The target is a RidA family protein from Chloroflexota.

Target sequence: MAQKKVINPRSLPQLGLPLSPGIRMGNLVFVSGIVARPDPATGQWEPDIRAQVRSCLENIRTILEEGGTSLGHVVSVTSYLKDRRFFDAYNGVYREFFPADPPARTTVQAELMRPEILVEISCIAAVPPQGA

Starting minibinder: HNHHDDELLEEFVDAILNGDEERLKEIMARHGAKFKDLYDVLNFIYAMIIEYAMEIKKLEAEGASKEEIEKVKRKMSRANQAYFKLKAIIKERQ

Every structure and binding change described here is a computational prediction, not an experimental observation.

With D40L/Y46T/Y83K/F84L, is binding to the target tightened or loosened? Greatly loosened, the model predicts, with no reliable bound arrangement. In the starting binder, Asp40 forms a salt bridge with the target's Arg10. Tyr46 lies against target residues Pro13, Leu15, Arg37, Pro38 and Pro40 and hydrogen bonds to the Pro38 backbone, while binder Tyr83 and Phe84 also meet Pro40. Aromatic rings stack well against prolines, so removing them is plausibly costly. The starting design remains the template, the best design so far, on which each step builds.

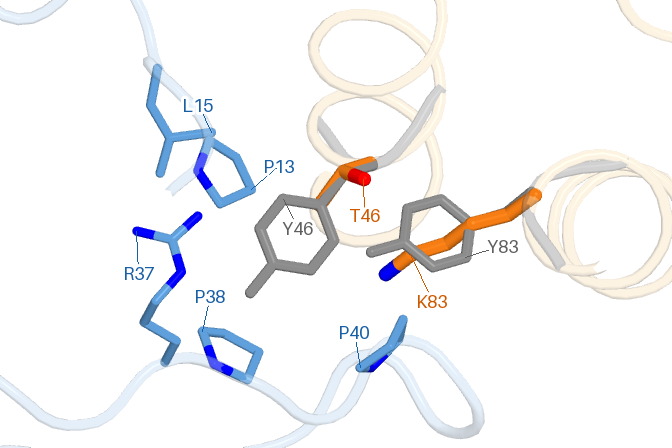
Y46T and Y83K laid onto the template's pose near target Pro13, Pro38 and Pro40, with old side chains gray, new ones orange and target residues blue. These views use one predicted model apiece and draw its polar contacts as dashes; only those that persist from model to model count as bonds in the text.

What would you predict for complex formation with D37I/I49V/M76T? It is predicted to be strongly disfavoured, and the binder has no dependable placement. Asp37, in a binder loop, also pairs with the target's Arg10, which uncharged isoleucine cannot do. Ile49 and Met76 only graze the target, so the lost charge is the likeliest culprit.

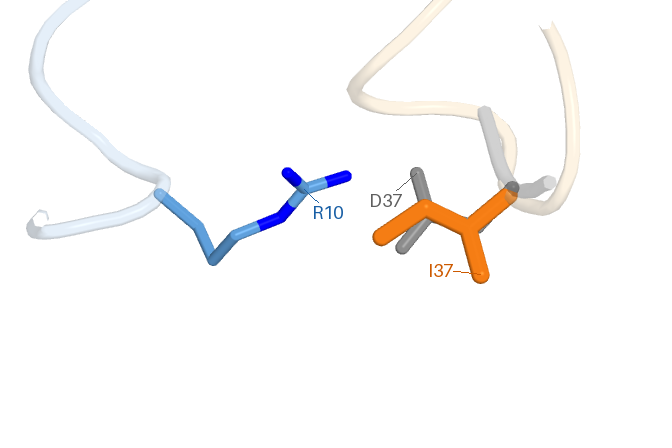
D37I laid onto the template's pose beside target Arg10.

Which binds more strongly, D40S/N43R/Y46L/M54A or the template? The template, by a wide predicted margin; the variant settles nowhere convincingly. It gives up both the Asp40 salt bridge and the Tyr46 ring. Binder Asn43, which rests against target Pro13, also becomes a long cation that could repel the target's nearby arginines.

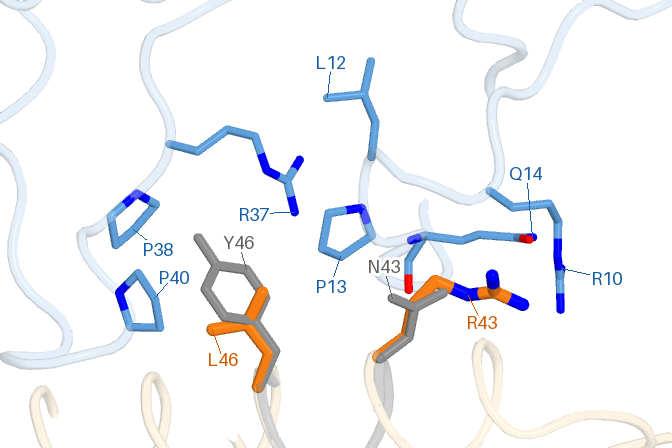
Y46L and N43R laid onto the template's pose near target Arg10, Pro13, Arg37 and Pro38.

True or false: I49L/M54S/N80R changes binding very little. True, according to the model. On the binder's third helix, Leu49 sits more firmly against target Pro40 than isoleucine did, and Ser54 gives up only a marginal contact. On the fourth, Arg80 hydrogen bonds to the target backbone at Ala41, where Asn80 used Pro40. Binder Ile50 gains contact with Gly43, but Asn43 leaves Pro13 and Lys57 loses its salt bridge to target Glu116. Gains and losses seem to cancel, and the template stays.

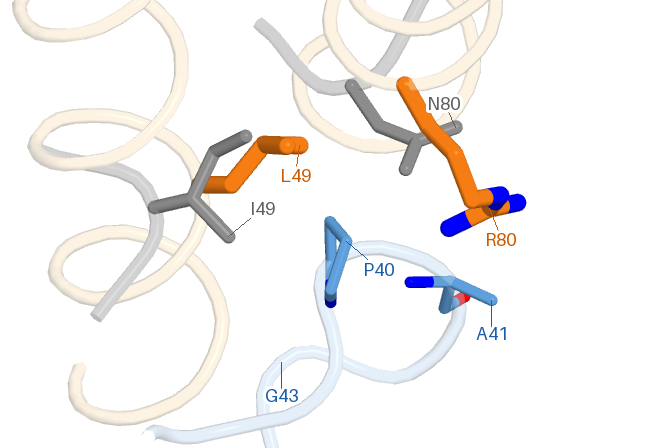
N80R and I49L beside target Pro40, Ala41 and Gly43.

True or false: Y46G/A47R/A53Q would boost affinity. False; predicted affinity falls sharply, and no credible complex emerges. Glycine erases the side chain of binder Tyr46, with all its contacts. Meanwhile, long polar residues replace Ala47, at the edge of target Leu15, and Ala53, which lies against target Gly43. A hollow in one place and crowding in others could explain the fall.

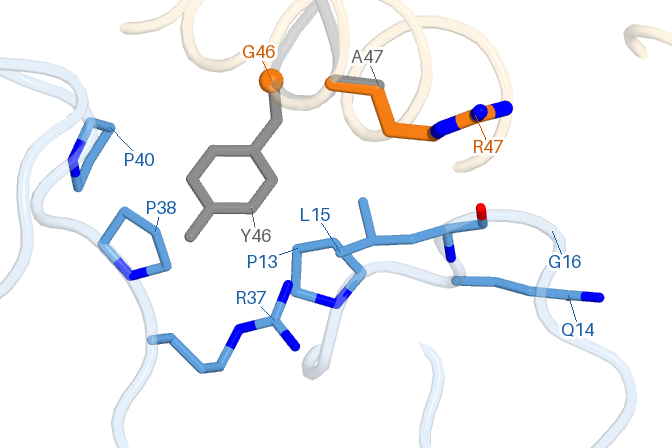
Y46G and A47R laid onto the template's pose near target Pro13, Leu15, Pro38 and Pro40.

What does D37Y/I50L/N80Y do to the strength of the complex? It weakens it severely in the prediction, leaving the binding geometry uncertain. Binder residue 37 again loses its charge partnership with Arg10. Leucine reshapes the contact Ile50 made with target Pro38, and a bulky ring replaces Asn80 close to the target's backbone. Any of these could contribute.

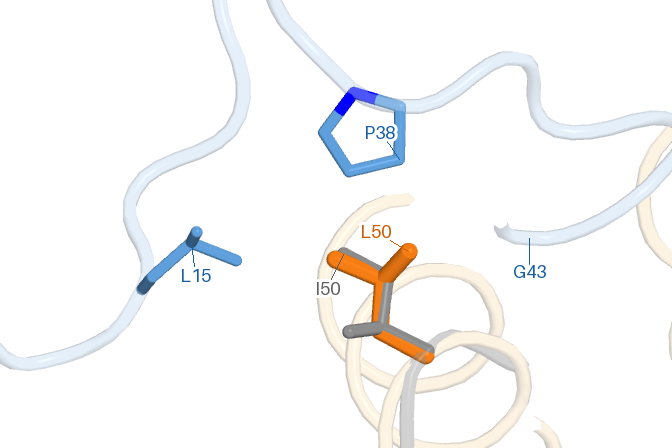
I50L laid onto the template's pose near target Leu15, Pro38 and Gly43.

Does D37W/N43Q/A53S/Y83W tighten or loosen binding? It loosens it greatly, by the look of the prediction, which offers no trustworthy pose. Tryptophan cannot replace the negative charge of binder Asp37. The other mutations are chemically milder, but each enlarges a side chain already touching the target, at Pro13, Gly43 and Pro40 respectively.

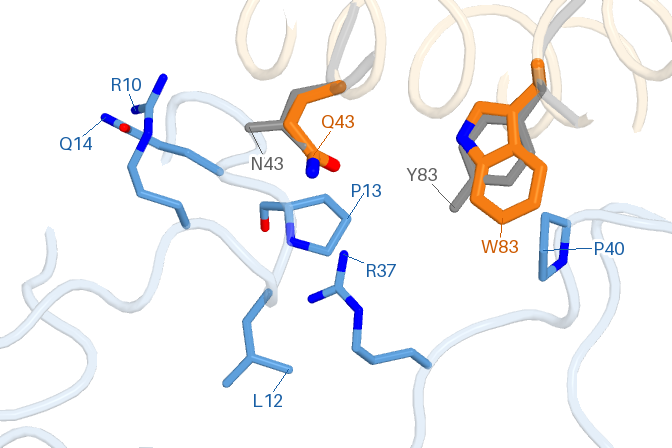
N43Q and Y83W laid onto the template's pose near target Pro13, Gln14 and Pro40.

How should complex formation respond to D37L/I50V/A53S/Y83R? It is predicted to be heavily disfavoured, with no clear docking position. The Asp37 salt bridge goes again, and flexible, charged arginine replaces the ring facing target Pro40. Those losses could mask whatever the subtler Val50 and Ser53 do opposite the target's Pro38 and Gly43.

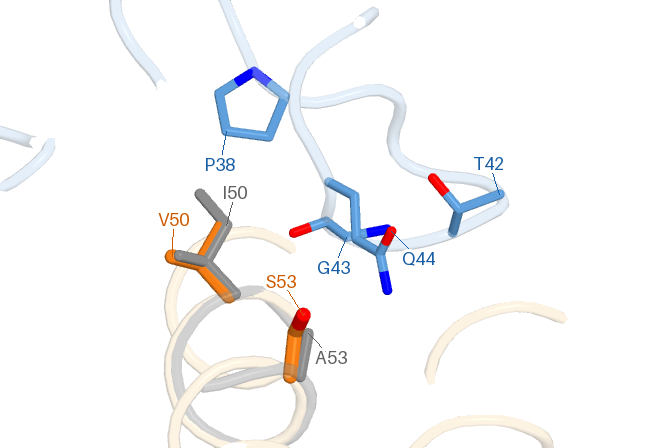
I50V and A53S laid onto the template's pose near target Pro38 and Gly43.

How does I50M/A53G/M76R/Y83G rank against the template? The template appears far stronger, and the model cannot place the variant with assurance. The glycines remove the binder side chains that met target Gly43 and Pro40, and glycine also tends to destabilise helices. Both acidic partners of Arg10 remain, so they are apparently insufficient by themselves.

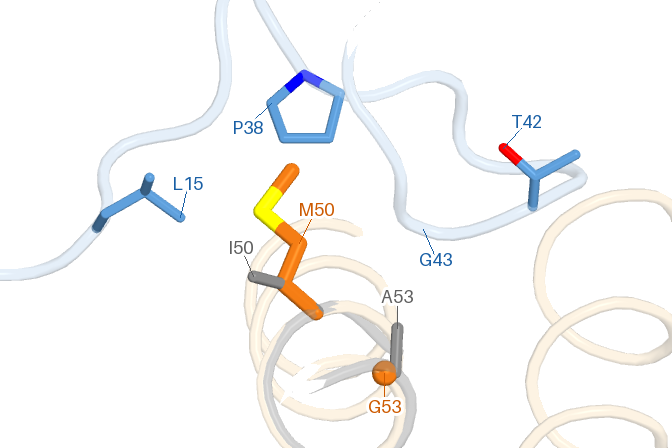
I50M and A53G laid onto the template's pose near target Pro38, Thr42 and Gly43.

True or false: N43V/I50L/Y83H makes little difference to binding. False; predicted binding deteriorates, and the binder adopts a different pose. Val43 now meets the target's Lys82, Phe86 and Leu118, where Asn43 met Pro13. Leu50 lies against Phe86 instead of Pro38, and His83 has no lasting contact. These new hydrophobic contacts seem a poor exchange for the original fit against the prolines.

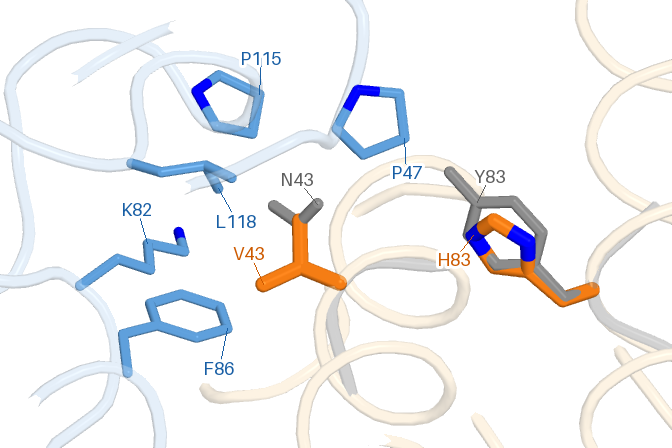
N43V and Y83H, with the old binder laid onto the new pose, near target Lys82, Phe86 and Leu118.

True or false: Y46Q/N80R/F84L would raise affinity. False; computed affinity drops steeply, and the bound position is unresolved. Arg80 was already part of a variant that matched the template, so suspicion falls on losing Tyr46 and Phe84. Glutamine can hydrogen bond and leucine is hydrophobic, but neither presents a flat ring to the target's Pro40.

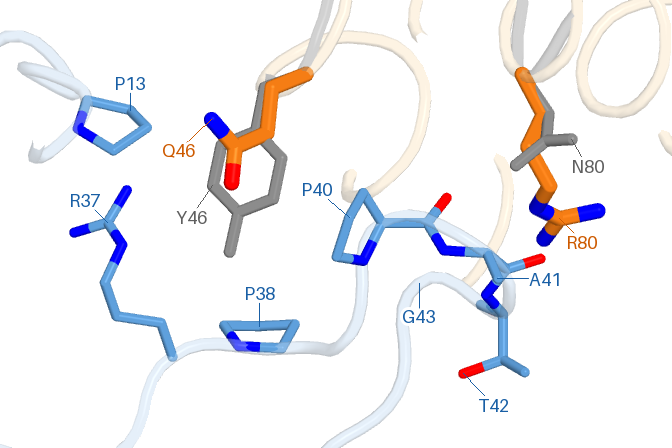
Y46Q and N80R laid onto the template's pose near target Pro38, Pro40 and Ala41.

What effect does D40N/Y46F/A47L/N80D have on the complex? The model expects a much weaker one and finds no firm pose. The substitutions at binder positions 40 and 46 look conservative, yet asparagine lacks the charge that paired with Arg10, and phenylalanine lacks the hydroxyl for bonding to the Pro38 backbone. Asp80, likewise, cannot donate a side-chain hydrogen bond as Asn80 could. Shape alone may not be enough.

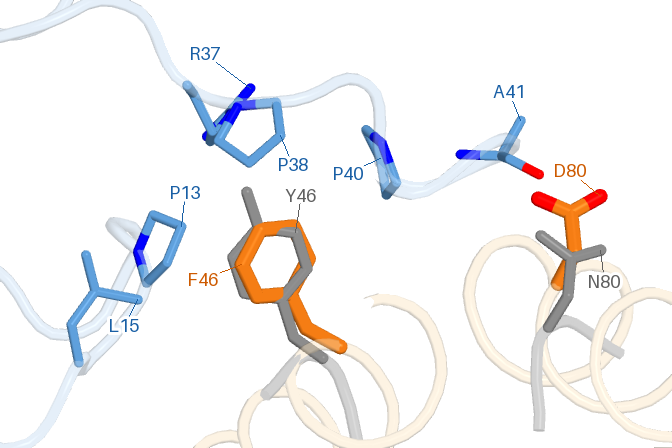
Y46F and N80D near target Pro38, Pro40 and Ala41.

With Y39W/I50V/M76L/N80A, is binding tightened or loosened? Tightened, by the look of the prediction. Binder Tyr39 lay against the target's Arg10, and the broader tryptophan covers Ser11 as well. Val50 keeps the Pro38 contact, and Leu76 rests against Thr42, which methionine only brushed. Ala80 trades the hydrogen bond to Pro40 for nonpolar contact with Ala41. Closer packing probably outweighs that lost bond, though no single mutation can be credited. All four enter the template.

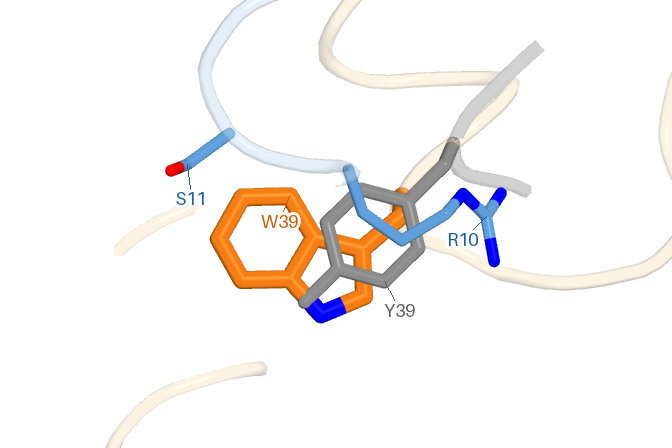
Y39W beside target Arg10 and Ser11.

What do you expect of complex formation with Y46S/A53L/A80L/Y83W? It is predicted to be strongly disfavoured, with no believable pose. Serine has a hydroxyl, but neither the reach nor the ring of binder Tyr46. The other mutations add bulk opposite the target's Gly43, Ala41 and Pro40, where the template may already fill the available space.

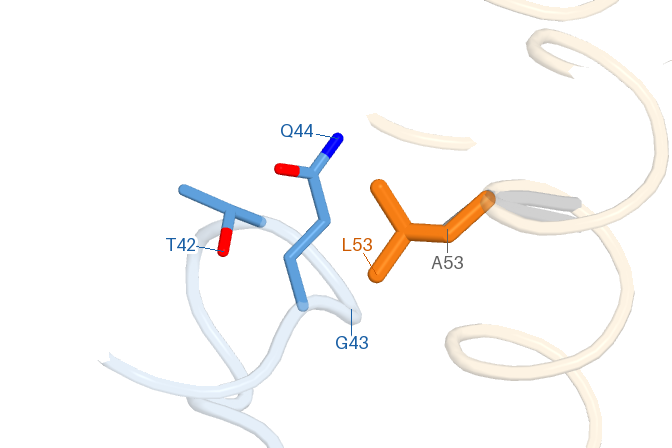
A53L laid onto the template's pose near target Thr42, Gly43 and Gln44.

Which binds more strongly, L8I/A47L/E51A or the template? The variant appears stronger in the model. Binder positions 8 and 51 make no steady contact before or after, and Leu47 only skims target Gln14 and Leu15. The shifts come nearby: binder Asn43 leaves Pro13 and the Arg10 backbone to lie against Gln14 and hydrogen bond to its backbone, while Tyr46 exchanges Arg37 for Pro13. The mutated residues' own contacts do not explain the gain, which may reflect a subtle reseating. All three are carried forward.

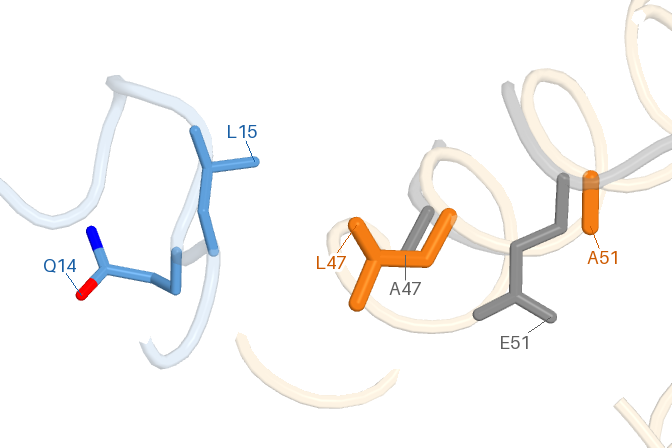
A47L and E51A near target Gln14 and Leu15.

True or false: I49T/L76I/Y83N/F84Y leaves binding much as it is. False; the model has it deteriorating. Binder Ile76 keeps the contact with target Thr42, but Thr49 and Asn83 only brush Pro40, which their predecessors pressed against. Tyr84 loses the hold Phe84 had on Pro40 and Ala41. Making this patch more polar seems to unpick the hydrophobic cradle around the proline.

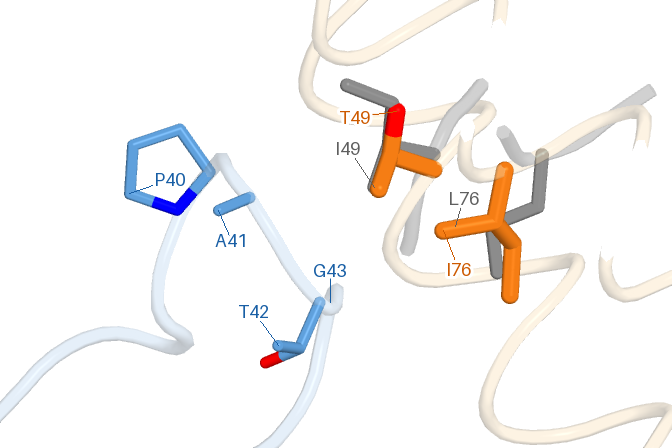
I49T and L76I near target Pro40, Ala41, Thr42 and Gly43.

True or false: D37S/K57N/A80Y would boost affinity. False; predicted affinity plunges, and the pose changes. Binder Ser37 has no contact to replace the Arg10 salt bridge, and Asn57 loses a faint one with Glu116. Tyr80 glances off the target's Gln44 and Pro47 instead of resting on Ala41. A lost charge and a ring too big for its spot may together displace the binder.

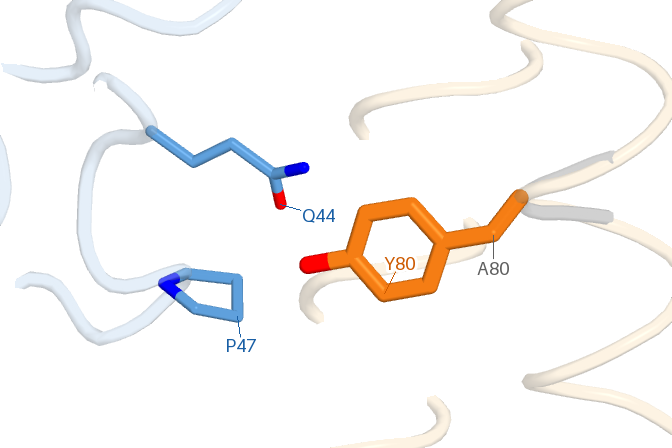
A80Y, with the old binder laid onto the new pose, near target Gln44 and Pro47.

What does Y46I/I49M/Y83H do to the strength of the complex? It is predicted to weaken it drastically, and no arrangement is convincing. All three original binder residues touch target Pro40. Isoleucine preserves hydrophobicity at 46 but not the ring or hydrogen bond, while flexible methionine and smaller, more polar histidine may fit the proline less well.

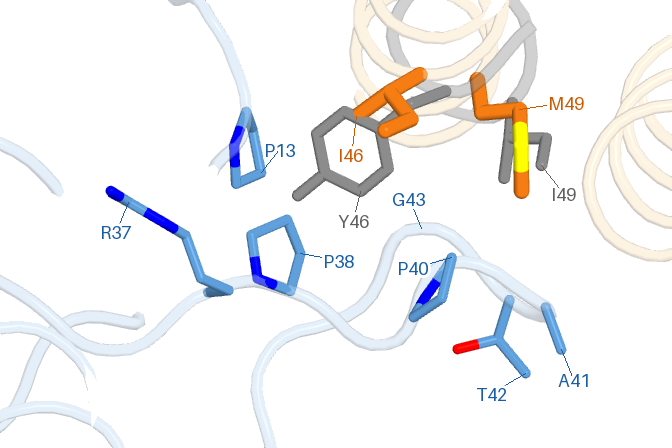
I49M and Y46I laid onto the template's pose near target Pro13, Pro38 and Pro40.

Does D40K/Y46M/L47M/F84H tighten or loosen binding? It loosens it substantially, going by the prediction. Binder Lys40 reverses the charge facing Arg10 and loses the salt bridge. Met46 still meets target Pro38 and Pro40, but drops Pro13 and the backbone hydrogen bond. Met47 loses touch with the target, His84 keeps only glancing contact, and Asn43 slips from Gln14 back to Pro13. The surviving packing apparently cannot cover these losses.

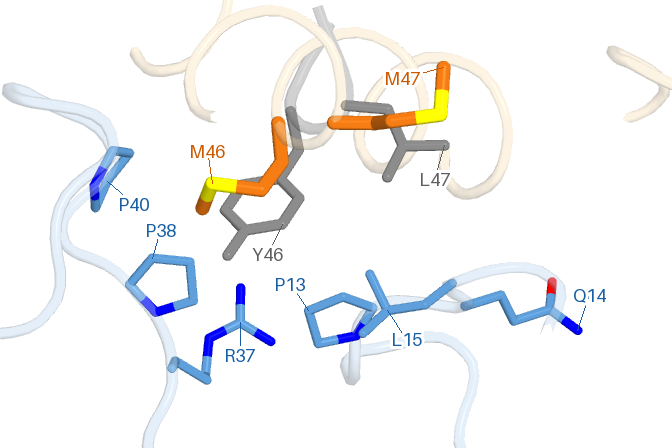
Y46M and L47M near target Pro13, Gln14, Leu15, Pro38 and Pro40.

The best design overall combines Y39W/I50V/M76L/N80A with L8I/A47L/E51A. It is predicted to bind far better than the start, with a confidently modelled interface.

Final sequence: HNHHDDEILEEFVDAILNGDEERLKEIMARHGAKFKDLWDVLNFIYLMIVAYAMEIKKLEAEGASKEEIEKVKRKLSRAAQAYFKLKAIIKERQ

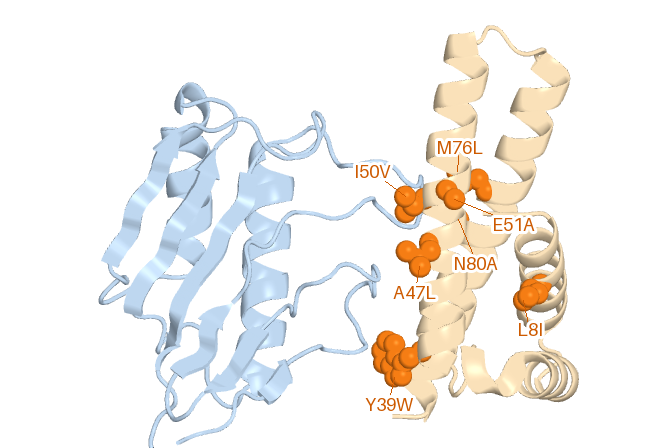
The final complex, with the target pale blue, the binder pale orange and side chains that differ from the start shown as orange spheres.

So what does this target want? Since mutations always came in groups, preferences at individual positions are inferences. Around the target's Arg10, the predictions favor aspartates at binder positions 37 and 40 and a broad aromatic, here tryptophan, at 39. They favor tyrosine at 46, spanning Pro13, Pro38 and Pro40 and bonding to the Pro38 backbone; every variant replacing it fares far worse. Asn43 adds a backbone hydrogen bond at Gln14.

Along the target loop from Pro38 to Gly43, the predictions favor a close, largely hydrophobic fit: Ile49, Tyr83 and Phe84 around Pro40, Val50 against Pro38, Leu76 against Thr42, and alanines at 53 and 80 facing Gly43 and Ala41. They argue against removing or reversing the charges facing Arg10, replacing the rings at 46, 83 and 84, adding polarity at 49, enlarging 53, or putting a bulky ring at 80.